The binder covers a surface of strands and loops on serine/threonine-protein kinase B from Actinomycetes, where arginines and a lysine lie among aromatic and aliphatic side chains.

Target sequence: MMSAMGRVVTAKENLASRRRYAALHRESFDGGDLVSVRLQQLWFTRCSFRGADLRQATLDGCRFKLCDLRGANLSGASLRGVSFAGCDLTGADLRGADLTGARFGQVLTGTPPHGLTTTTGIKLDNAVLRDLQFDQVIGWPLTG

Starting minibinder, 64 residues: MEELKKETREFVKKYPDPDQIPIMVSYLVNKYGYEKIKELIKLAEKRSYNKITKEEFLKELDKL

Co-folded model of the target and the binder:
Amino acid sequence: MMSAMGRVVTAKENLASRRRYAALHRESFDGGDLVSVRLQQLWFTRCSFRGADLRQATLDGCRFKLCDLRGANLSGASLRGVSFAGCDLTGADLRGADLTGARFGQVLTGTPPHGLTTTTGIKLDNAVLRDLQFDQVIGWPLTG
Amino acid sequence: MEELKKETREFVKKYPDPDQIPIMVSYLVNKYGYEKIKELIKLAEKRSYNKITKEEFLKELDKL
């Protein structure tokens, strides 16, 4: 994304400038520096955040549908009321994250395990896990 | 509320692919404001995740 002044816009600037409920489709933020970014309840569909640095980000109420978050660093992030539907969170780091009211679920595709959220190897030490909701999640380390 | 429901119905009938629902929500928030559509957003999530059909969505929309 180019700014009005013609310079290359960083991933952080791109996402921070999006309006509340903006829809992003098939965009990649792999390896991106998104530390402390504040997002306004964005809807991500089929986006990628592989290895992205989202430490201390505010992602409250964002919706991730069929997104790739493998190895993303979400430690210390605010994820209150976030939805992960059909997402791959394999190896994601959520230590110290606030997941109050977060939803981990599925997109009904008719071809399981496609459409199920995968959490294999997710790191949750010191995360706030209050009021979580699950709908057919793979690999959750605490309960089923 | 009747204009909102009419536009929503028209959008969903024209664009039945659930991947289009977030685009619809973005448009509606811009036009009507969050407070007016907040209950529709909950229904829209279910449709986006294919947990309800287009027909079920339209039926529930009429109840809002």
């Amino acid at each position: 994304m180019m700014s009005a002044m013609g310079r290359v816009v960083t991933a952080k600037e791109n996402l921070a400038s999006r309006r509340r409920y903006a829809a992003l489709h098939r965009e990649s933020f792999d390896g991106g520096d998104l530390v402390s970014v504040r997002l306004q309840q964005l809807w991500f569909t089929r986006c990628s955040f592989r290895g992205a640095d989202l430490r201390q980000a505010t992602l409250d109420g964002c919706r991730f549908k069929l997104c790739d978050l493998r190895g993303a660093n979400l430690s210390g992030a605010s994820l209150r009321g976030v939805s992960f539907a059909g997402c791959d969170l394999t190896g994601a780091d959520l230590r110290g994250a606030d997941l109050t009211g977060a939803r981990f679920g599925q997109v009904l595709t008719g071809t399981p395990p496609h459409g199920l959220t995968t959490t294999t190897g997710i790191k949750l030490d010191n995360a706030v896990l209050r009021d979580l909701q699950f709908d057919q999640v793979i690999g959750w380390p605490l309960t089923g | 509320m009747e204009e909102l429901k009419k536009e929503t119905r028209e959008f969903v009938k024209k664009y039945p692919d659930p991947d289009q629902i977030p685009i619809m929500v973005s448009y509606l928030v811009n036009k009507y404001g969050y407070e007016k559509i907040k209950e529709l957003i909950k229904l829209a999530e279910k449709r986006s995740y294919n947990k309800i059909t287009k027909e079920e969505f339209l039926k529930e929309l009429d109840k809002l």

The binder meets this surface with helix 2, helix 3 and the loop that follows. Each mutant is made from the best design so far, the incumbent, and compared with it. All structures and binding effects here are computed estimates that experiments would have to confirm.

## Mutant 1: I21R, S26H, Y34R

In binder helix 2, I21 has no lasting target contact and S26 grazes target Y21, A22 and A23. In helix 3, Y34 rests on target R20 and Y21. Is it true that I21R, S26H and Y34R together would leave binding unaffected?

No, predicted binding drops sharply. The mutant has no reliable placement on the target, so contacts cannot show which replacement is responsible.

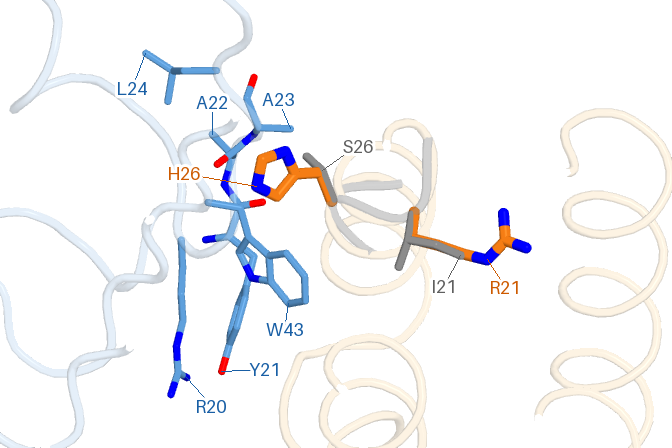
S26H and I21R overlaid on the incumbent's pose near target Y21, A23 and W43, with old side chains gray, new ones orange and target residues blue. These views use one predicted model apiece and draw its polar contacts as dashes; the description keeps to bonds found in a majority of the models.

## Mutant 2: P22R

P22, in binder helix 2, lies against target W43. Does P22R hurt or help binding?

It is predicted to hurt badly, and no convincing complex forms. Arginine probably forfeits the fit of proline's ring against tryptophan while bringing positive charge near target R46 and K65.

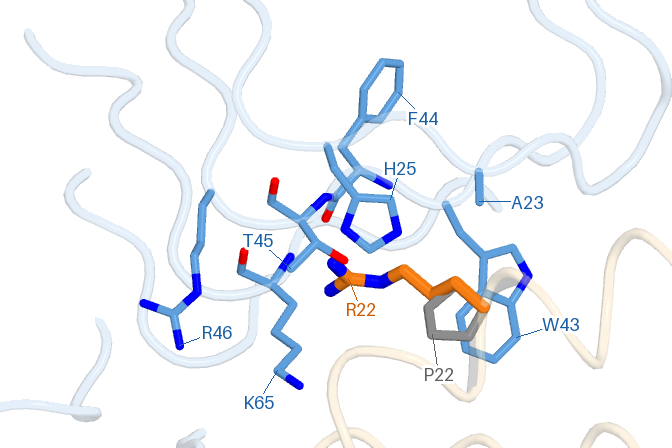
P22R overlaid on the incumbent's pose near target W43, R46 and K65.

## Mutant 3: E45R

E45, in binder helix 3, forms salt bridges with target R63 and R103. Relative to the incumbent, is E45R a tighter or a looser binder?

Far looser, by prediction, with no settled binding position. Reversing the charge likely turns attraction to those arginines into repulsion.

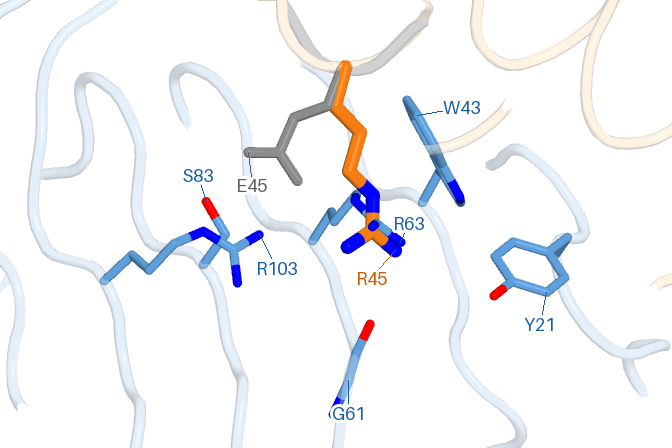
E45R overlaid on the incumbent's pose near target W43, R63 and R103.

## Mutant 4: I21Y, N30E, S48D

Binder I21 has no steady partner, N30 touches target R19, and the backbone of S48, in helix 3, hydrogen-bonds to target K65. Do I21Y, N30E and S48D strengthen or weaken the complex?

They greatly weaken the modelled complex, leaving its arrangement uncertain. Acids near basic target residues look reasonable, but with three replacements at once the loss cannot be traced.

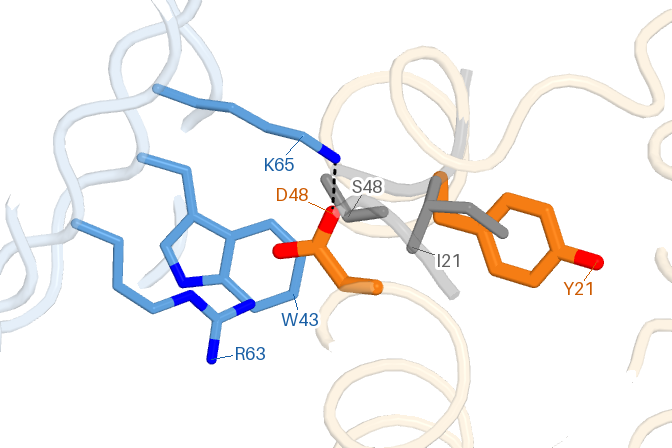
S48D and I21Y with target W43, R63 and K65.

## Mutant 5: N30K, Y34H, I41L

Binder N30 touches target R19, Y34 covers target R20 and Y21, and I41, in helix 3, also meets Y21. Is binding enhanced by N30K, Y34H and I41L?

No, predicted binding is essentially unaltered, and the incumbent stays. Each new side chain keeps its predecessor's partners, and binder I37 joins in against target Y21. This part of the interface seems to accept some variety.

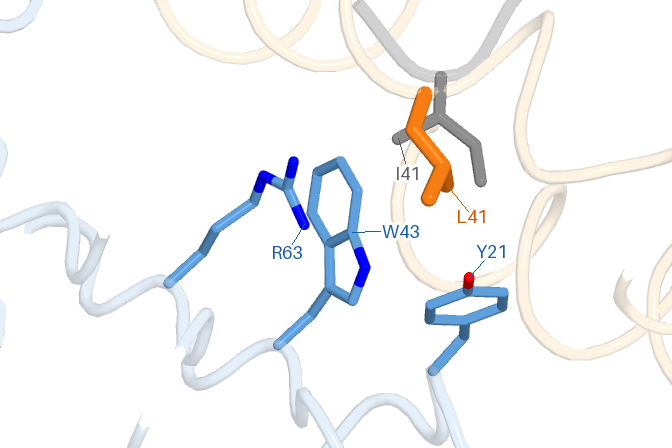
I41L with target Y21, W43 and R63.

## Mutant 6: I41R

Binder I41 offers a hydrophobic surface to target Y21. Is it true that I41R would leave binding unaffected?

No, computed binding falls steeply, and the binder cannot be placed with confidence. A plausible cause is repulsion between the new arginine and nearby target R63.

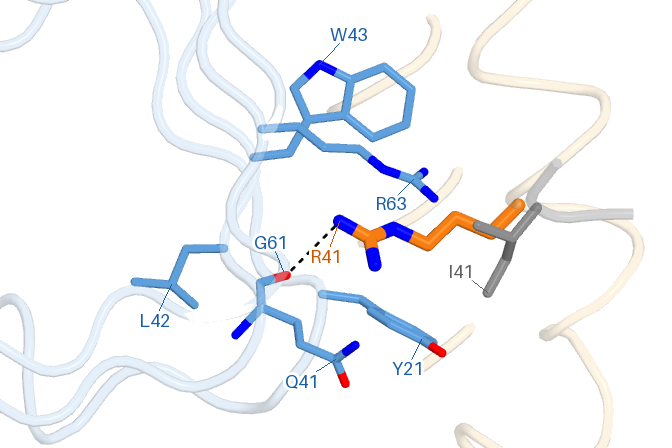
I41R with target Y21, W43 and R63.

## Mutant 7: V25A, E45Q, Y49N

V25, in binder helix 2, contacts target Y21 and W43, while E45 pairs with target R63 and R103. Y49, in helix 3, lies against target K65, A85 and V107, hydrogen-bonds to S83, and shares a backbone hydrogen bond with L108. Do V25A, E45Q and Y49N hurt or help?

They hurt severely in the prediction, which finds no dependable binding mode. Two side chains shrink and another loses its charge, and any of these changes could matter.

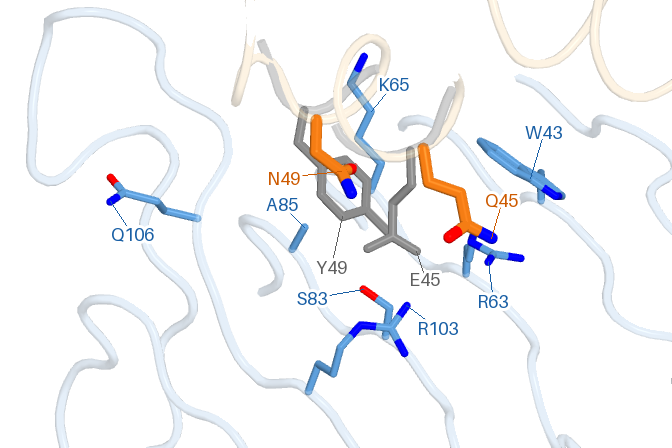
Y49N and E45Q overlaid on the incumbent's pose near target R63, K65, A85 and R103.

## Mutant 8: P22L

Binder P22 sets its compact ring on target W43. Is P22L a tighter or a looser binder than the incumbent?

It is predicted to be much looser, with no clear docking position. Since hydrophobic leucine fails as arginine does, the site probably depends on proline's small size or its effect on the backbone.

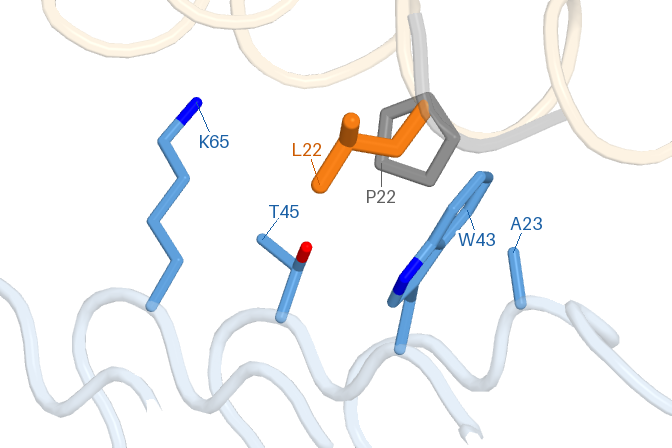
P22L with target A23, W43, T45 and K65.

## Mutant 9: D19E

D19, in binder helix 2, makes salt bridges to target R46 and K65. Does D19E strengthen or weaken the complex?

It weakens the predicted complex drastically, and no trustworthy structure emerges. The charge is unchanged, which suggests that one extra methylene puts the carboxylate out of register with its partners.

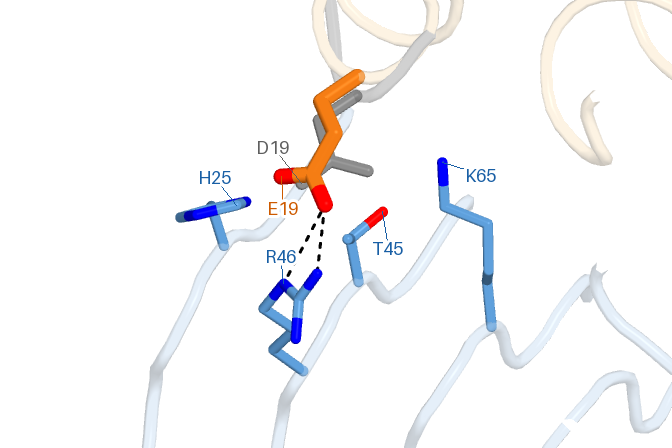
D19E with target H25, T45, R46 and K65.

## Mutant 10: I41E

Binder I41 leans on target Y21 from helix 3. Is binding enhanced by I41E?

No, computed binding stays about level, and the replacement is not kept. E41 forms a salt bridge with target R63, and binder P18, D19 and S26 gain contacts with target K65, R46 and Y21, respectively. However, binder P22 leaves target W43 and binder V25 leaves target Y21. Gains and losses apparently cancel, though an acid suits this basic neighbourhood far better than arginine does.

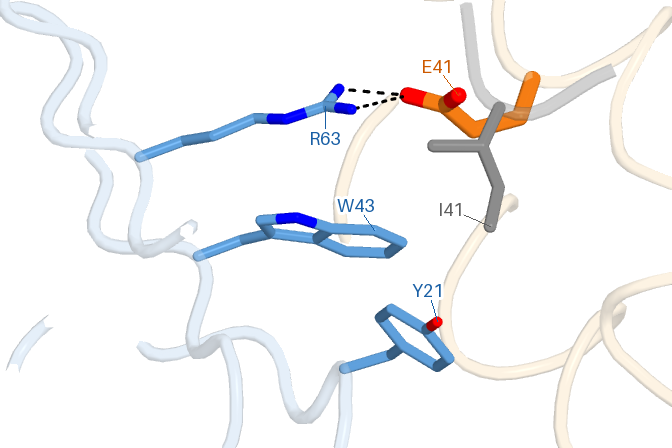
I41E with target Y21, W43 and R63.

## Mutant 11: V25P

Binder V25 nestles against target Y21 and W43. Is it true that V25P would leave binding unaffected?

No, binding is expected to drop a great deal, and the binder finds no definite position. Proline lacks the backbone amide hydrogen needed within a helix, so it probably distorts helix 2 where it meets both aromatic rings.

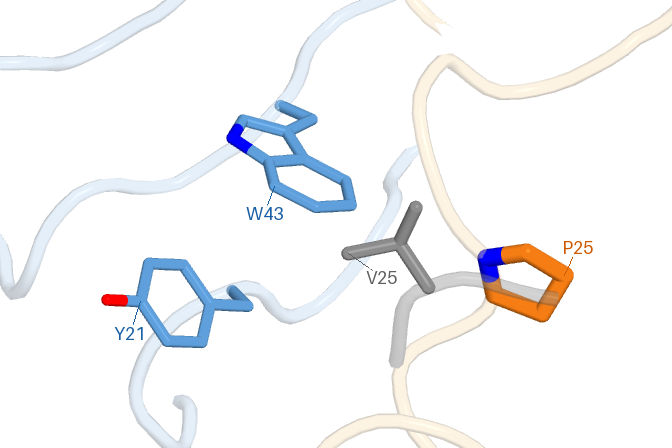
V25P with target Y21 and W43.

## Mutant 12: K51Y

K51, in the binder loop after helix 3, touches target Q106 and L108 and forms a salt bridge with D135. Does K51Y hurt or help?

It helps predicted binding, and this mutant becomes the incumbent. Y51 still touches target Q106 and L108, lies against R103, and hydrogen-bonds to R103 and the Q106 backbone. Binder S26 and S48 gain hydrogen bonds to the target's Y21 backbone and K65, respectively. The ring's broader fit and the new bonds seem to outweigh losing the salt bridge to D135 and the one between binder E45 and target R103.

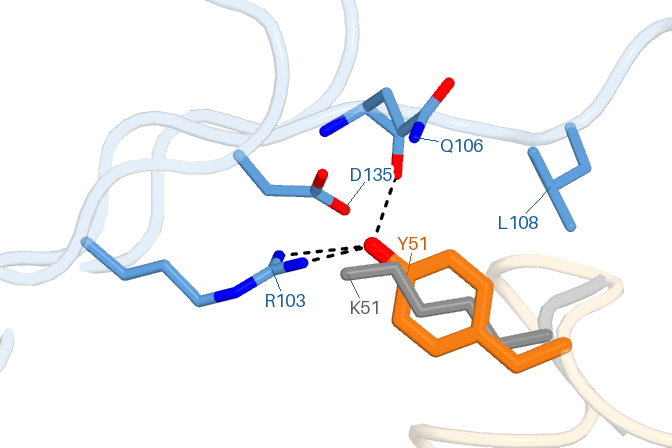
K51Y with target R103, Q106, L108 and D135.

## Mutant 13: N30Q, I41Y, N50Y

In the incumbent, N30 hydrogen-bonds to target R19, and I41 contacts target Y21 and W43. Loop residue N50 touches target L108 and hydrogen-bonds to its backbone. Do N30Q, I41Y and N50Y make a tighter or a looser binder?

A far looser one, as computed. Q30 only brushes target R19, and binder Y34 loses target R20. Y50 lies along target V107, L108 and T109 but lacks the backbone bond, while Y41 keeps its partners and adds a hydrogen bond to target W43. Lost hydrogen bonds or added bulk may be responsible, but no replacement is tested alone.

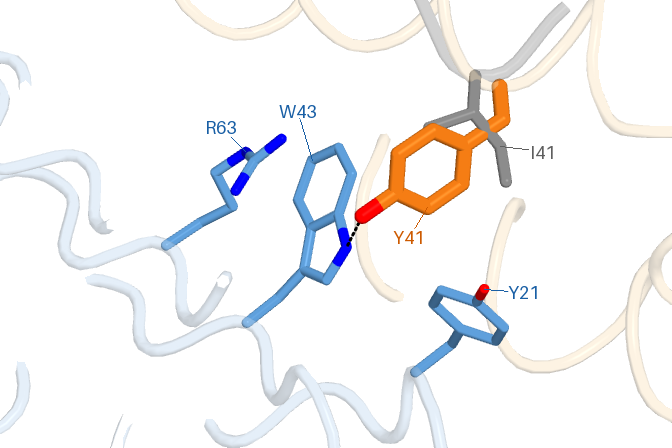
I41Y with target Y21, W43 and R63.

## Mutant 14: Y51L

Binder Y51 spans target R103, Q106 and L108, hydrogen-bonding to the first two. Does Y51L strengthen or weaken the complex?

It weakens the modelled complex, so tyrosine stays. L51 reaches only target L108. Binder S48 also loses a hydrogen bond to target K65, although binder Y49 regains target V107. Leucine probably cannot cover as much surface as the ring.

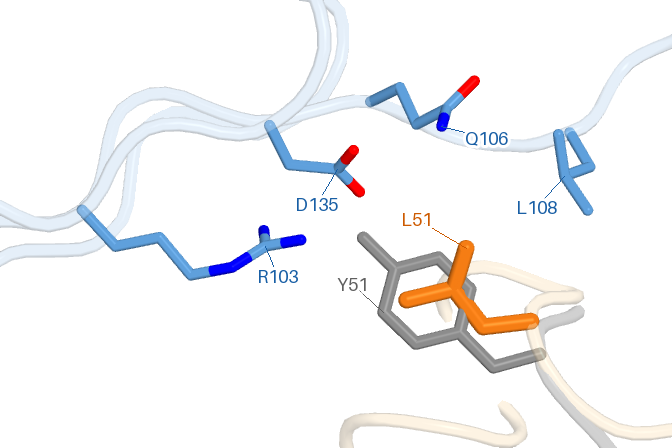
Y51L with target R103, Q106, L108 and D135.

## Mutant 15: Y49L

Binder Y49 now rests on target A85 and R103, hydrogen-bonds to S83, and bonds backbone to backbone with L108. Is binding enhanced by Y49L?

Yes, predicted binding is enhanced, and L49 joins Y51 in the incumbent. Leucine sits against target K65 and A85 and preserves the backbone bond. The S83 bond goes, as does one from binder S48 to target K65. A smaller hydrophobic group may fit more comfortably, but the contacts alone do not explain the gain.

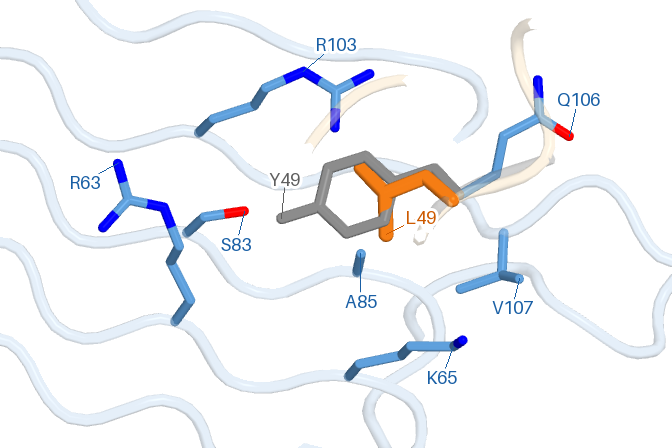
Y49L with target K65, S83, A85 and R103.

## Mutant 16: I23F, Y34I, S48E

I23, in binder helix 2, scarcely reaches target A23. Binder Y34 contacts target R20 and Y21, and the S48 backbone bonds to target K65. Is it true that I23F, Y34I and S48E would leave binding unaffected?

No, predicted binding rises, and all three pass into the incumbent. F23 covers target A23 and H25, and I34 keeps the tyrosine's partners. E48 retains the backbone bond, lies along target W43 and K65, and forms a salt bridge with R63. Binder E45 also gains contact with W43. Both the added packing and the charge pair plausibly contribute, though their shares cannot be separated.

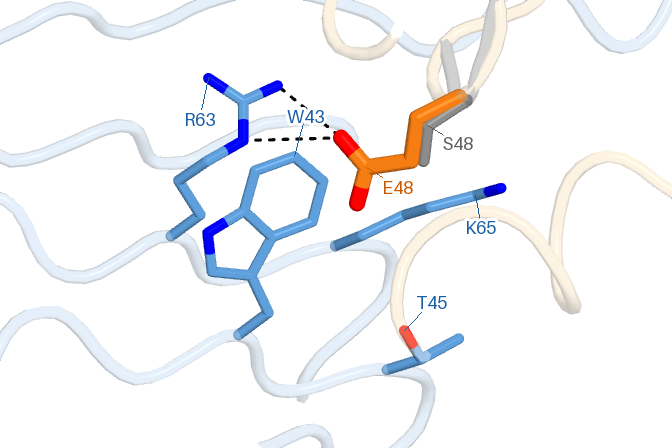
S48E with target W43, T45, R63 and K65.

## Mutant 17: D19Q, S26F, E48M

Binder D19 pairs with target R46 and K65, touches T45, and bonds through its backbone to H25. Binder S26 skims target Y21, A22 and A23, while E48 engages target W43, R63 and K65. Do D19Q, S26F and E48M hurt or help?

They are predicted to hurt greatly, leaving no credible bound arrangement. Removing two acids from a basic patch is a likely cause, although phenylalanine could also crowd the interface.

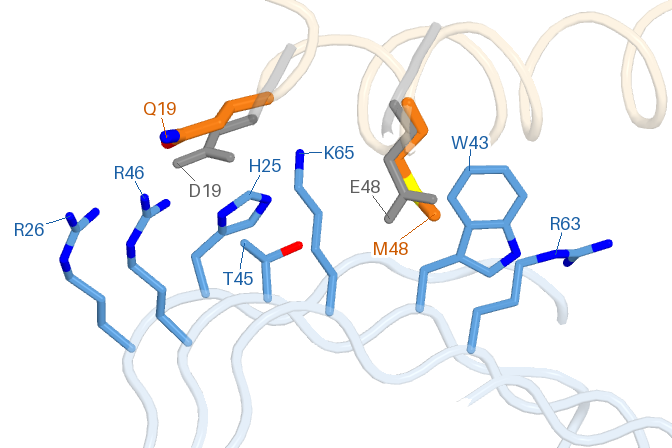
E48M and D19Q with target W43, R46, R63 and K65.

## Mutant 18: Y51F

Binder Y51 lies across target R103, Q106 and L108, with hydrogen bonds to R103 and the Q106 backbone. Relative to the incumbent, is Y51F tighter or looser?

Neither; predicted affinity is about the same, and Y51 is retained. Phenylalanine touches the same residues without the hydrogen bonds. Taken with leucine's poorer result, this suggests that the ring matters more than its hydroxyl.

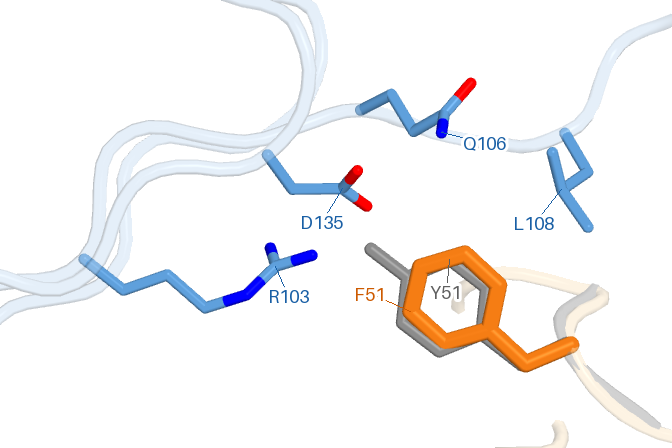
Y51F with target R103, Q106, L108 and D135.

## What the target favors

The best design overall carries I23F, Y34I, S48E, Y49L and K51Y. It is predicted to bind far better than the starting design, and its interface is modelled with confidence.

Final sequence: MEELKKETREFVKKYPDPDQIPFMVSYLVNKYGIEKIKELIKLAEKRELNYITKEEFLKELDKL

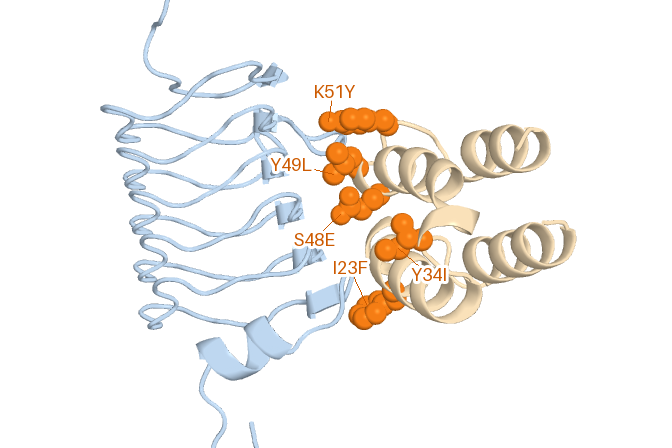
The whole final complex, with the target pale blue, the binder pale orange and side chains that differ from the start as orange spheres.

The predictions favor acids at binder positions 19, 45 and 48, facing target R46, R63 and K65. Position 19 prefers aspartate to the longer glutamate. They also favor compact P22 and V25 against target W43 and Y21, leucine over tyrosine at 49, and an aromatic ring at 51 across target R103, Q106 and L108. Support for binder F23, E48 and the hydrogen-bonding N50 comes only from combined replacements. Position 34 accepts several side chains, and 41 tolerates leucine or glutamate.

The same predictions argue against arginine at binder positions 22, 41 or 45, leucine at 22, and proline at 25. They also disfavor combinations that strip away the acids facing the target's basic patch.